Designing a nanobody against the toxin YkfI

The site on YkfI, a toxin from Enterobacterales, poses a problem of mixed chemistry. Its largely helical surface sets aspartates, a glutamate and lysines close beside small and branched hydrophobic residues. A binder has to cover the greasy parts while accommodating the charges next to them. All structures and outcomes here come from computer modelling, and none has been tested experimentally.

The target sequence is: MMQTQQFWQATASALLARHFGLTLNDTDLCDEACVDALQKAGIKPFEAINDLVDKYHLTHLDGAAYRPRSPYLTAADELIAGLEAGATLGFIGHP

The starting binder, a nanobody of 113 residues, is: DVQLVESGGGLVQPGGSLRLSCAASESLSNIGILAWYRQGPGEQRELVAVILYSGKPFYADSVKGRFTISRDNAKNMVYLLMSNLRPEDTAVYYCNRLAKDPWGQGTQVTVSS

Backbone model:
């Protein structure tokens, strides 16, 4: 298991909030059975969210300090979100 | 109220091929991510393959290289092409929205020499 379900969801939550102003509850990613299936398939949080970008034509938040050229998240975006998620859950220090 | 109906199962010899179909009662664009699961005799239901809204596929290790999941949004169909079938692939196969109730009746695949 590359990461716990709790950590997976926390990372997804950070990505949704940071880049799109959304919460898990705005998506199916709040559903633990859905997340479990995604994890078992080896699908990472940023990959699942990029599918939402395609489905709903998401764009990054206006006025954010960071505005990538592409609407798609990258592995680097997820690394940063994972550090934030770990700090929130008390697993690691906040960078 | 989305209904997903599985079909295309049957009896096949080891090494054979089958294509399963999953018909959706509404637009696949509204459904998003779809998956195939299977449940063998006396076993728990297990994930086989996932297809994202974008069409990107993911597979369980046990079927990688042998099974292909695809979707046709225009026809509201999801497919599972199963090749080089083995006796351990014998199961009831289900199409579902990532383990959400209710489940369909499934389609039986039996691989027997």
């Amino acid at each position: 298991m590359m990461q716990t379900q709790q950590f997976w969801q926390a990372t997804a939550s950070a990505l949704l909030a940071r880049h799109f102003g959304l919460t898990l509850n705005d998506t199916d990613l709040c559903d633990e059975a859905c997340v479990d299936a995604l994890q078992k398939a080896g699908i990472k949080p940023f990959e699942a969210i990029n599918d939402l970008v395609d489905k709903y034509h998401l764009t990054h938040l206006d006025g954010a300090a960071y505005r990538p050229r592409s609407p798609y998240l990258t592995a680097a975006d997820e690394l940063i979100a994972g550090l934030e998620a770990g700090a929130t859950l008390g697993f690691i220090g906040h960078p | 109220d989305v209904q997903l109906v599985e079909s295309g199962g049957g009896l096949v010899q080891p090494g054979g091929s089958l294509r399963l179909s999953c018909a959706a009662s509404e637009s696949l664009s509204n459904i998003g991510i779809l998956a195939w699961y299977r449940q063998g005799p006396g076993e728990q239901r297990e994930l086989v393959a996932v297809i994202l809204y974008s069409g990107k596929p993911f597979y369980a290790d046990s079927v990688k290289g042998r099974f292909t999941i695809s979707r046709d949004n225009a026809k509201n169909m999801v497919y599972l092409l199963m090749s080089n079938l083995r006796p351990e692939d014998t199961a009831v196969y289900y199409c579902n929205r990532l383990a959400k109730d209710p489940w369909g009746q499934g389609t039986q695949v039996t691989v027997s020499s």

Residues are numbered sequentially along each chain, not by an antibody scheme. Those of YkfI are always marked as the target's, and all others belong to the binder. Each round alters the parent sequence, meaning the best design so far, and is judged against it.

1. Does I33R, in CDR1, reduce the binder's predicted affinity for the target? No, it raises it. The isoleucine only grazes target L38 and D51. The arginine forms salt bridges with both target D28 and D51 and a hydrogen bond to the backbone of target A48, while K100 gives up its own bridge to target D28. A long side chain with a positive tip and several hydrogen bond donors seems well suited to the space between two acids. I33R joins the parent sequence.

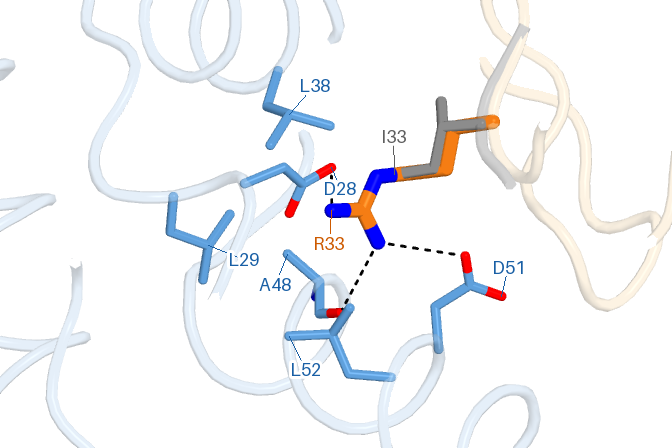
I33R near target D28, A48 and D51, with the old side chain in gray, the new one in orange and target residues in blue. Dashes in these pictures mark polar contacts in a single prediction; the description keeps to bonds found in a majority of the models.

2. True or false: compared with the parent sequence, L52D in CDR2 changes predicted binding very little. False; it deteriorates sharply. The leucine rests against target D51, whereas the aspartate variant has no reliable placement on the target. One likely reason is that a negative charge arrives beside target D51 and E47 just as a hydrophobic surface is taken away. L52 stays.

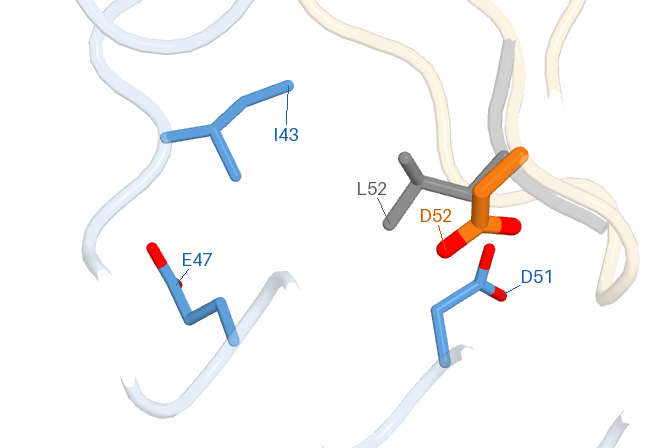
L52D, laid onto the earlier design's pose, with target I43, E47 and D51.

3. Say we engineer Y53W/A99G into CDR2 and CDR3. Is the prediction a gain, a loss or no real change in binding? A gain. Tryptophan does what tyrosine did, lying against target D54 and K55 while its backbone hydrogen bonds to target D51. Position 99 still only skims target A33, but its neighbour L98 gains a backbone-to-backbone hydrogen bond with target C34. Glycine may let the loop settle closer, although this round alone cannot divide the credit. Both changes are carried forward.

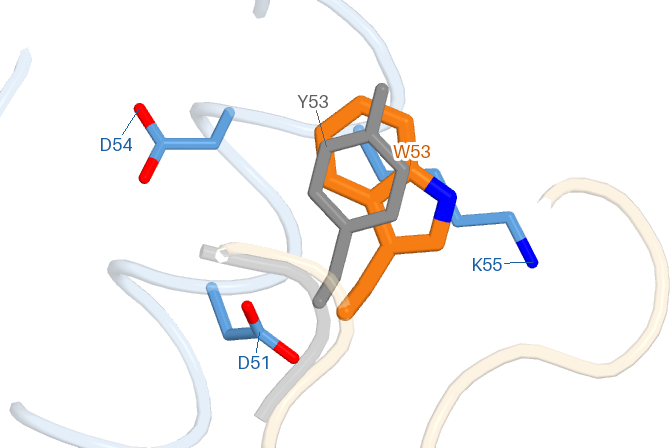
Y53W beside target D51, D54 and K55.

4. Assume N30D is introduced in CDR1. Is binding predicted to drop? No, it is predicted to stay about level. In the parent sequence the asparagine hardly meets target K55, and the aspartate makes a hydrogen bond to it through the backbone. That bond needs no particular side chain, and the new charge forms no salt bridge, which may be why so little changes. N30 is kept.

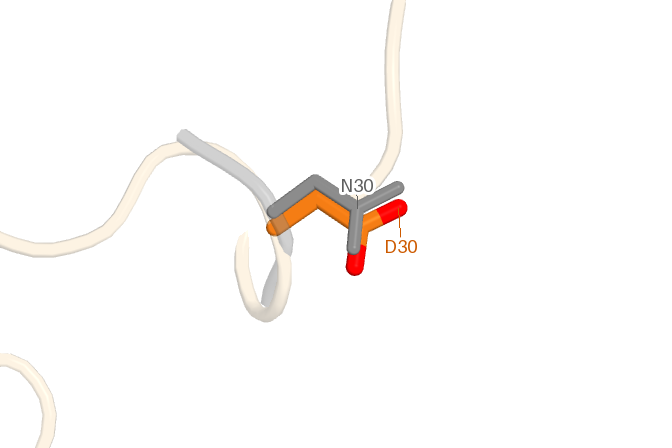
N30D, with no target residue close enough to be drawn.

5. Would G99I, in CDR3, tighten or loosen the modelled grip on the target? Loosen it, and by a lot. Glycine makes only glancing contact with target A33, while isoleucine presses on target D31. The added contact sets a bulky hydrophobic group against an acid, and a side chain that branches next to the backbone also restricts the loop's shape. Either could account for the loss. The parent sequence keeps G99.

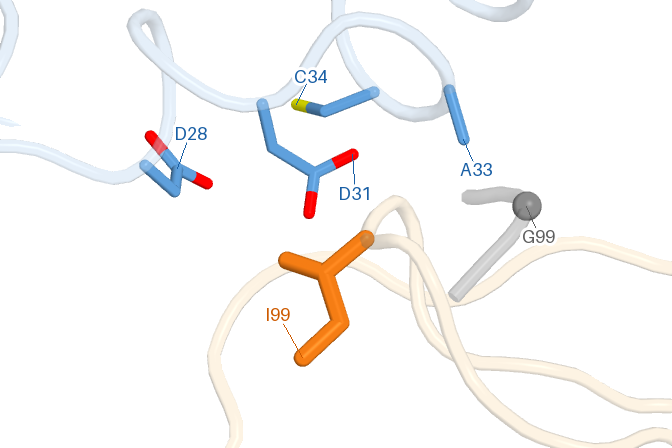
G99I, with the old binder laid onto the new pose, near target D28, D31, A33 and C34.

6. Does L52I, in CDR2, sacrifice predicted binding strength? Yes, a great deal of it. Isoleucine sits against target D51 just as leucine does, but S54 loses a hydrogen bond to that residue and F58 loses contact with target E47. These two side chains have the same size and no charge, so shape appears to matter: moving the branch toward the backbone may disturb the rest of the loop. The change is dropped.

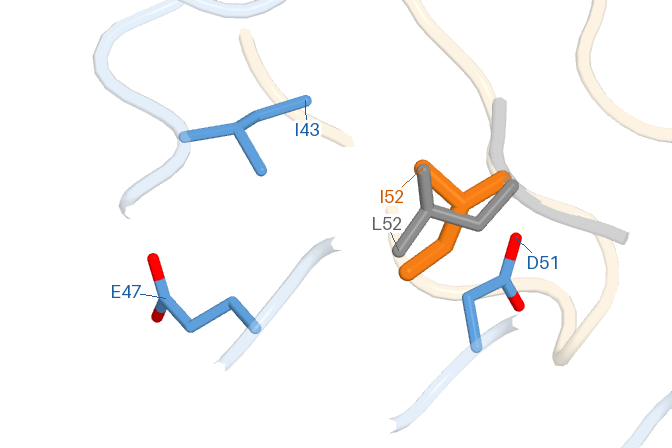
L52I among target I43, E47 and D51.

7. Does W53H/G99V, spanning CDR2 and CDR3, reduce predicted affinity? Yes, it reduces it greatly. The tryptophan of the parent sequence covers target D54 and K55, and the glycine lies lightly by target A33, but the variant yields no trustworthy complex. Histidine offers a smaller, more polar ring, and valine branches like the isoleucine of round 5. That resemblance makes valine a suspect, though the two effects cannot be separated. Neither change is kept.

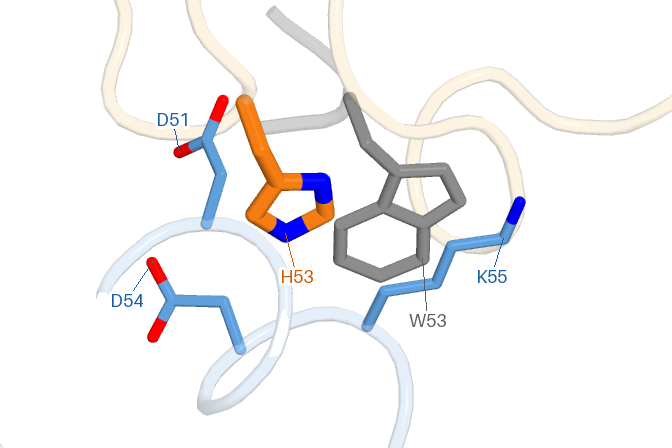
W53H with target D51, D54 and K55.

8. True or false: N30D/R33I, both in CDR1, leaves predicted binding nearly unchanged. False; it deteriorates. D30 again makes a backbone hydrogen bond to target K55. At position 33, the salt bridges to target D28 and D51 and the bond to target A48 give way to faint contacts. K100 returns to target D28 and leans on target C34, while framework residue L47 leaves target A37. Since N30D alone makes little difference, losing the arginine is the likelier cause. The parent sequence stands.

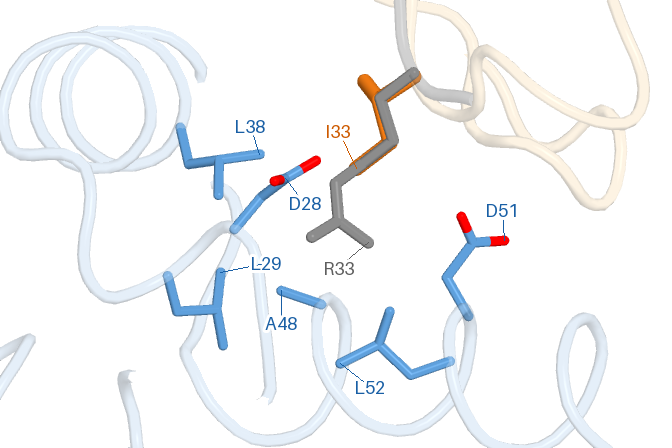
R33I near target D28, L38, A48 and D51.

9. Suppose we put W53Y into CDR2. Should we expect a gain, a loss or no real change in binding? No real change. Tyrosine keeps the backbone bond to target D51 and the packing on target D54 and K55, although S54 loses a hydrogen bond to target D51. Either large ring seems able to cover this patch. This also suggests that A99G supplies most of the gain in round 3. W53 remains.

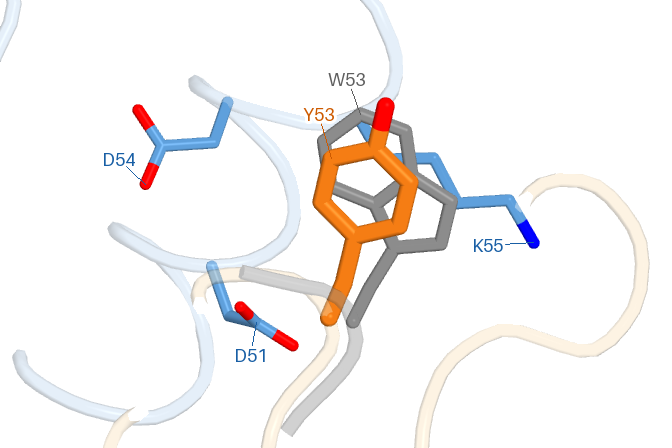
W53Y against target D51, D54 and K55.

10. Assume G32S/F58P is introduced in CDR1 and CDR2. Is binding predicted to drop? Yes, it is. Position 32 moves from brushing target K55 to resting on target D28, and position 58 keeps target I43 but trades target E47 for target A41. Several neighbours gain contacts, including a backbone hydrogen bond from I31 to target K55. However, L47 comes away from target A37 and K40, and V50 from target A41. That lost packing may outweigh the gains, but neither change can be singled out, and both are discarded.

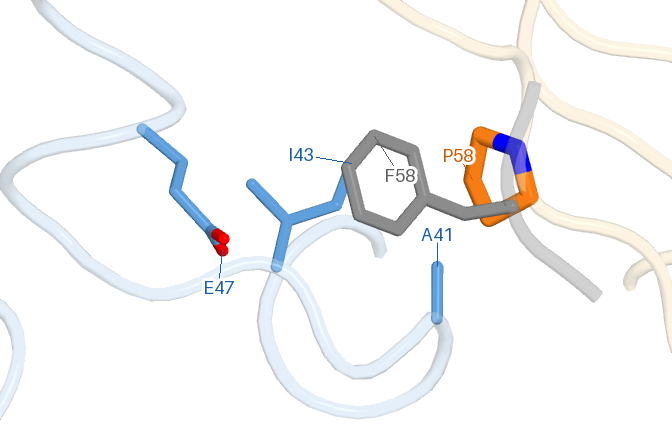
F58P beside target A41, I43 and E47.

11. Would F58L, in CDR2, be expected to tighten or loosen the hold on the target? Loosen it severely. Phenylalanine lies across target I43 and E47, and with leucine the binder finds no dependable pose. Both side chains are hydrophobic, so that property alone is evidently not enough here. The contacts do not explain why the loss is so large. The parent sequence is unchanged.

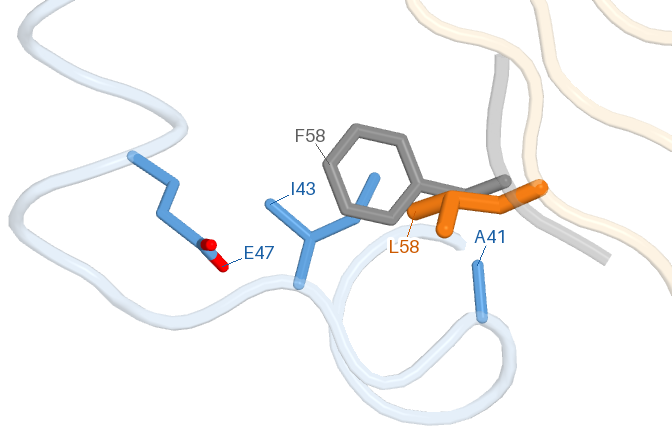
F58L with target A41, I43 and E47.

12. Does L52E, in CDR2, give up modelled binding strength? Yes, heavily. In place of leucine's packing on target D51, there is no convincing bound arrangement at all. Glutamate reaches farther than the aspartate of round 2, but it brings the same charge toward target E47 and D51. Together with round 6, this suggests that the position needs both the neutrality and the shape of leucine, which is retained.

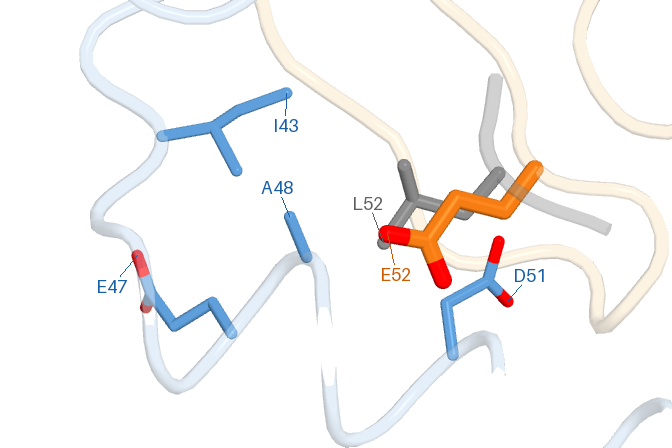
L52E, laid onto the earlier design's pose, near target I43, E47, A48 and D51.

13. Does R33I on its own, in CDR1, lower predicted affinity? Yes, it lowers it. The arginine's salt bridges and hydrogen bond disappear, leaving isoleucine in slight contact with target L38 and D51. K100 again takes over the bridge to target D28, but apparently cannot replace a residue that engages both acids. This reversal is enough to produce a loss like that of round 8. R33 stays.

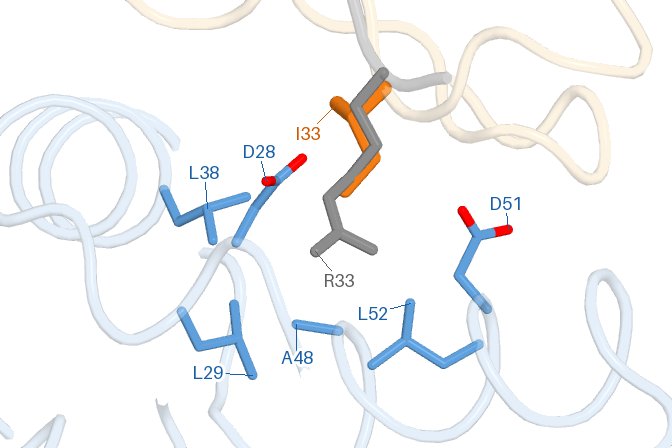
R33I among target D28, L29, L38, A48, D51 and L52.

14. True or false: R33H, in CDR1, has little effect on predicted binding. False; it deteriorates badly. Where arginine links target D28, D51 and A48, the histidine variant cannot be placed with confidence. Histidine is shorter and mostly uncharged at neutral pH, so it probably cannot bridge the acids. That does not explain why it fares worse than isoleucine. The change is set aside.

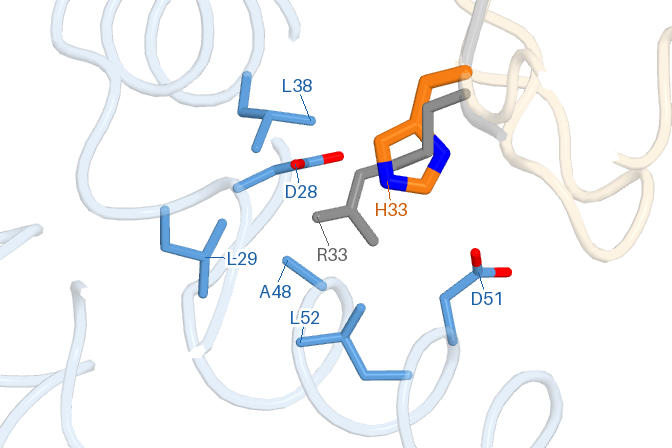
R33H near target D28, A48 and D51.

15. Say we build F58G into CDR2. Is the modelled result a gain, a loss or no real change in binding? A gain. The ring's packing on target I43 and E47 is gone, and glycine only grazes target A41 and I43. The neighbours adjust: L52 now rests on target I43, K56 lies along target E47, and V50 leaves target I43 and gains target A37. Removing the side chain may let the surrounding residues seat better. Smaller is not always better, however, given leucine in round 11, so glycine's backbone freedom may also count. F58G enters the parent sequence.

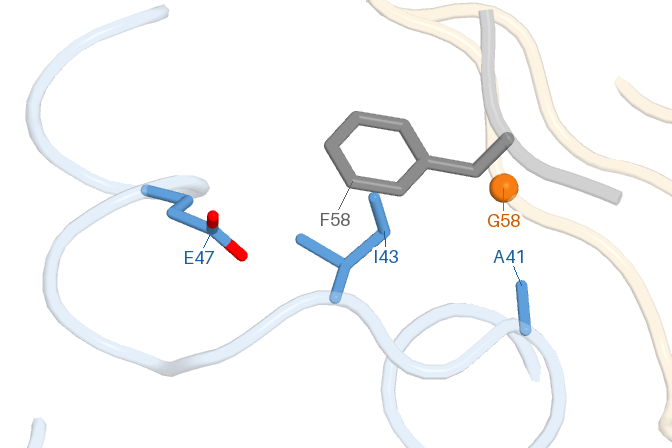
F58G beside target A41, I43 and E47.

16. Assume R33F/P57W is introduced in CDR1 and CDR2. Is binding predicted to fall? Yes, it is predicted to fall. Phenylalanine packs against target C34, L38, D51 and L52 but makes none of arginine's polar bonds. Tryptophan, like the proline before it, scarcely reaches target I43. V50 regains target I43, and K100 bridges to target D28. The earlier rounds suggest that hydrophobic packing is a poor exchange for the arginine's salt bridges, though P57W may contribute. Neither change is adopted.

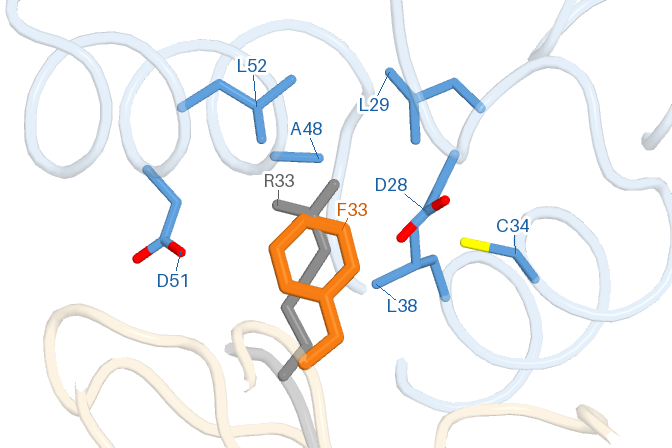
R33F with target D28, C34, L38, D51 and L52.

17. Would L98M, in CDR3, tighten or loosen the predicted grip? Neither, most likely. Leucine covers target C34, A37 and L38. Methionine keeps target C34 and L38 and makes a backbone-to-backbone hydrogen bond with target C34. Elsewhere, V50 picks up target I43 and N30 loses its backbone bond to target K55. This hydrophobic patch seems to accept either medium-sized side chain, and L98 is kept.

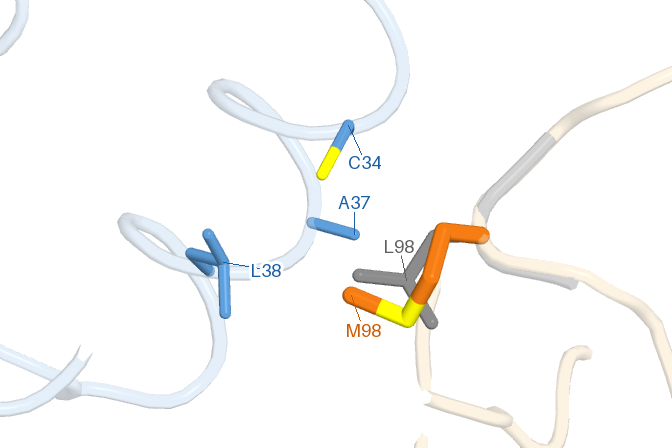
L98M against target C34, A37 and L38.

18. Does V50W/L98W, in CDR2 and CDR3, sacrifice predicted binding strength? Yes, and the cost is large. V50 sits on target A37 and A41, and L98 on target C34, A37 and L38, but the double tryptophan variant has no credible pose. Both positions face the same stretch of helix, where two large rings probably lack room. Whether one alone would fit is unknown. The parent sequence stays as it is.

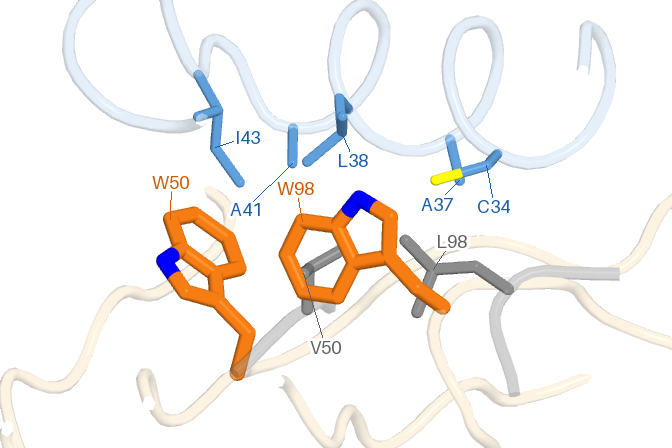
V50W/L98W near target C34, A37, L38, A41 and I43.

19. Does W53Y, in CDR2, reduce predicted affinity now that the parent sequence carries G58? No, it leaves it about as it is. Both rings lie on target D54 and K55, with the same backbone hydrogen bond to target D51. As in round 9, they appear interchangeable, and W53 is retained.

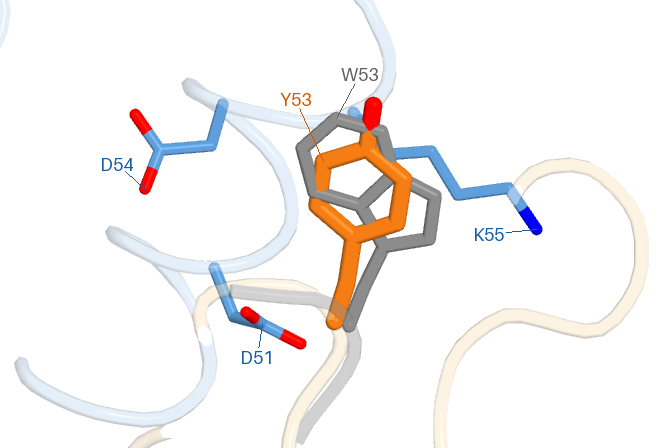
W53Y near target D51, D54 and K55.

The best design overall comes from round 15 and carries I33R/Y53W/F58G/A99G. It is predicted to bind far better than the starting nanobody, and its interface is modelled with confidence.

Its sequence is: DVQLVESGGGLVQPGGSLRLSCAASESLSNIGRLAWYRQGPGEQRELVAVILWSGKPGYADSVKGRFTISRDNAKNMVYLLMSNLRPEDTAVYYCNRLGKDPWGQGTQVTVSS

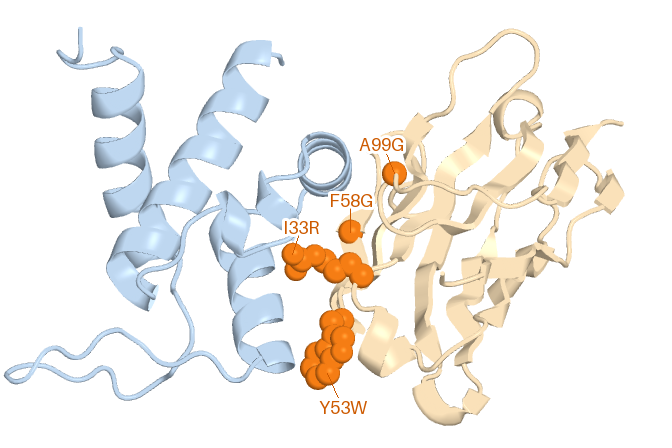
The whole final complex, with the target in pale blue, the binder in pale orange and the side chains that differ from the start as orange spheres.

For this target, the predictions favor a binder that pairs with the acids and covers the hydrophobic patch without crowding it. Arginine at 33 is preferred for linking target D28 and D51. CDR2 carries much of the rest, with leucine at 52 against target I43 and D51, tryptophan or tyrosine at 53 over target D54 and K55, S54 hydrogen bonding to target D51, and K56 paired with target E47. The patch around target C34, A37, L38 and A41 is covered by L47, V50 and either leucine or methionine at 98. N30 and Y59 add backbone hydrogen bonds to target K55 and A41. Of these supporting residues, L47, S54, K56 and Y59 are never varied, so their side chain preferences remain open.

The predictions also favor glycine at 58 and 99, where little direct contact is made. They argue against replacing the arginine at 33, and against acids or isoleucine at 52, leucine at 58, isoleucine and possibly valine at 99, and tryptophans at 50 and 98 together.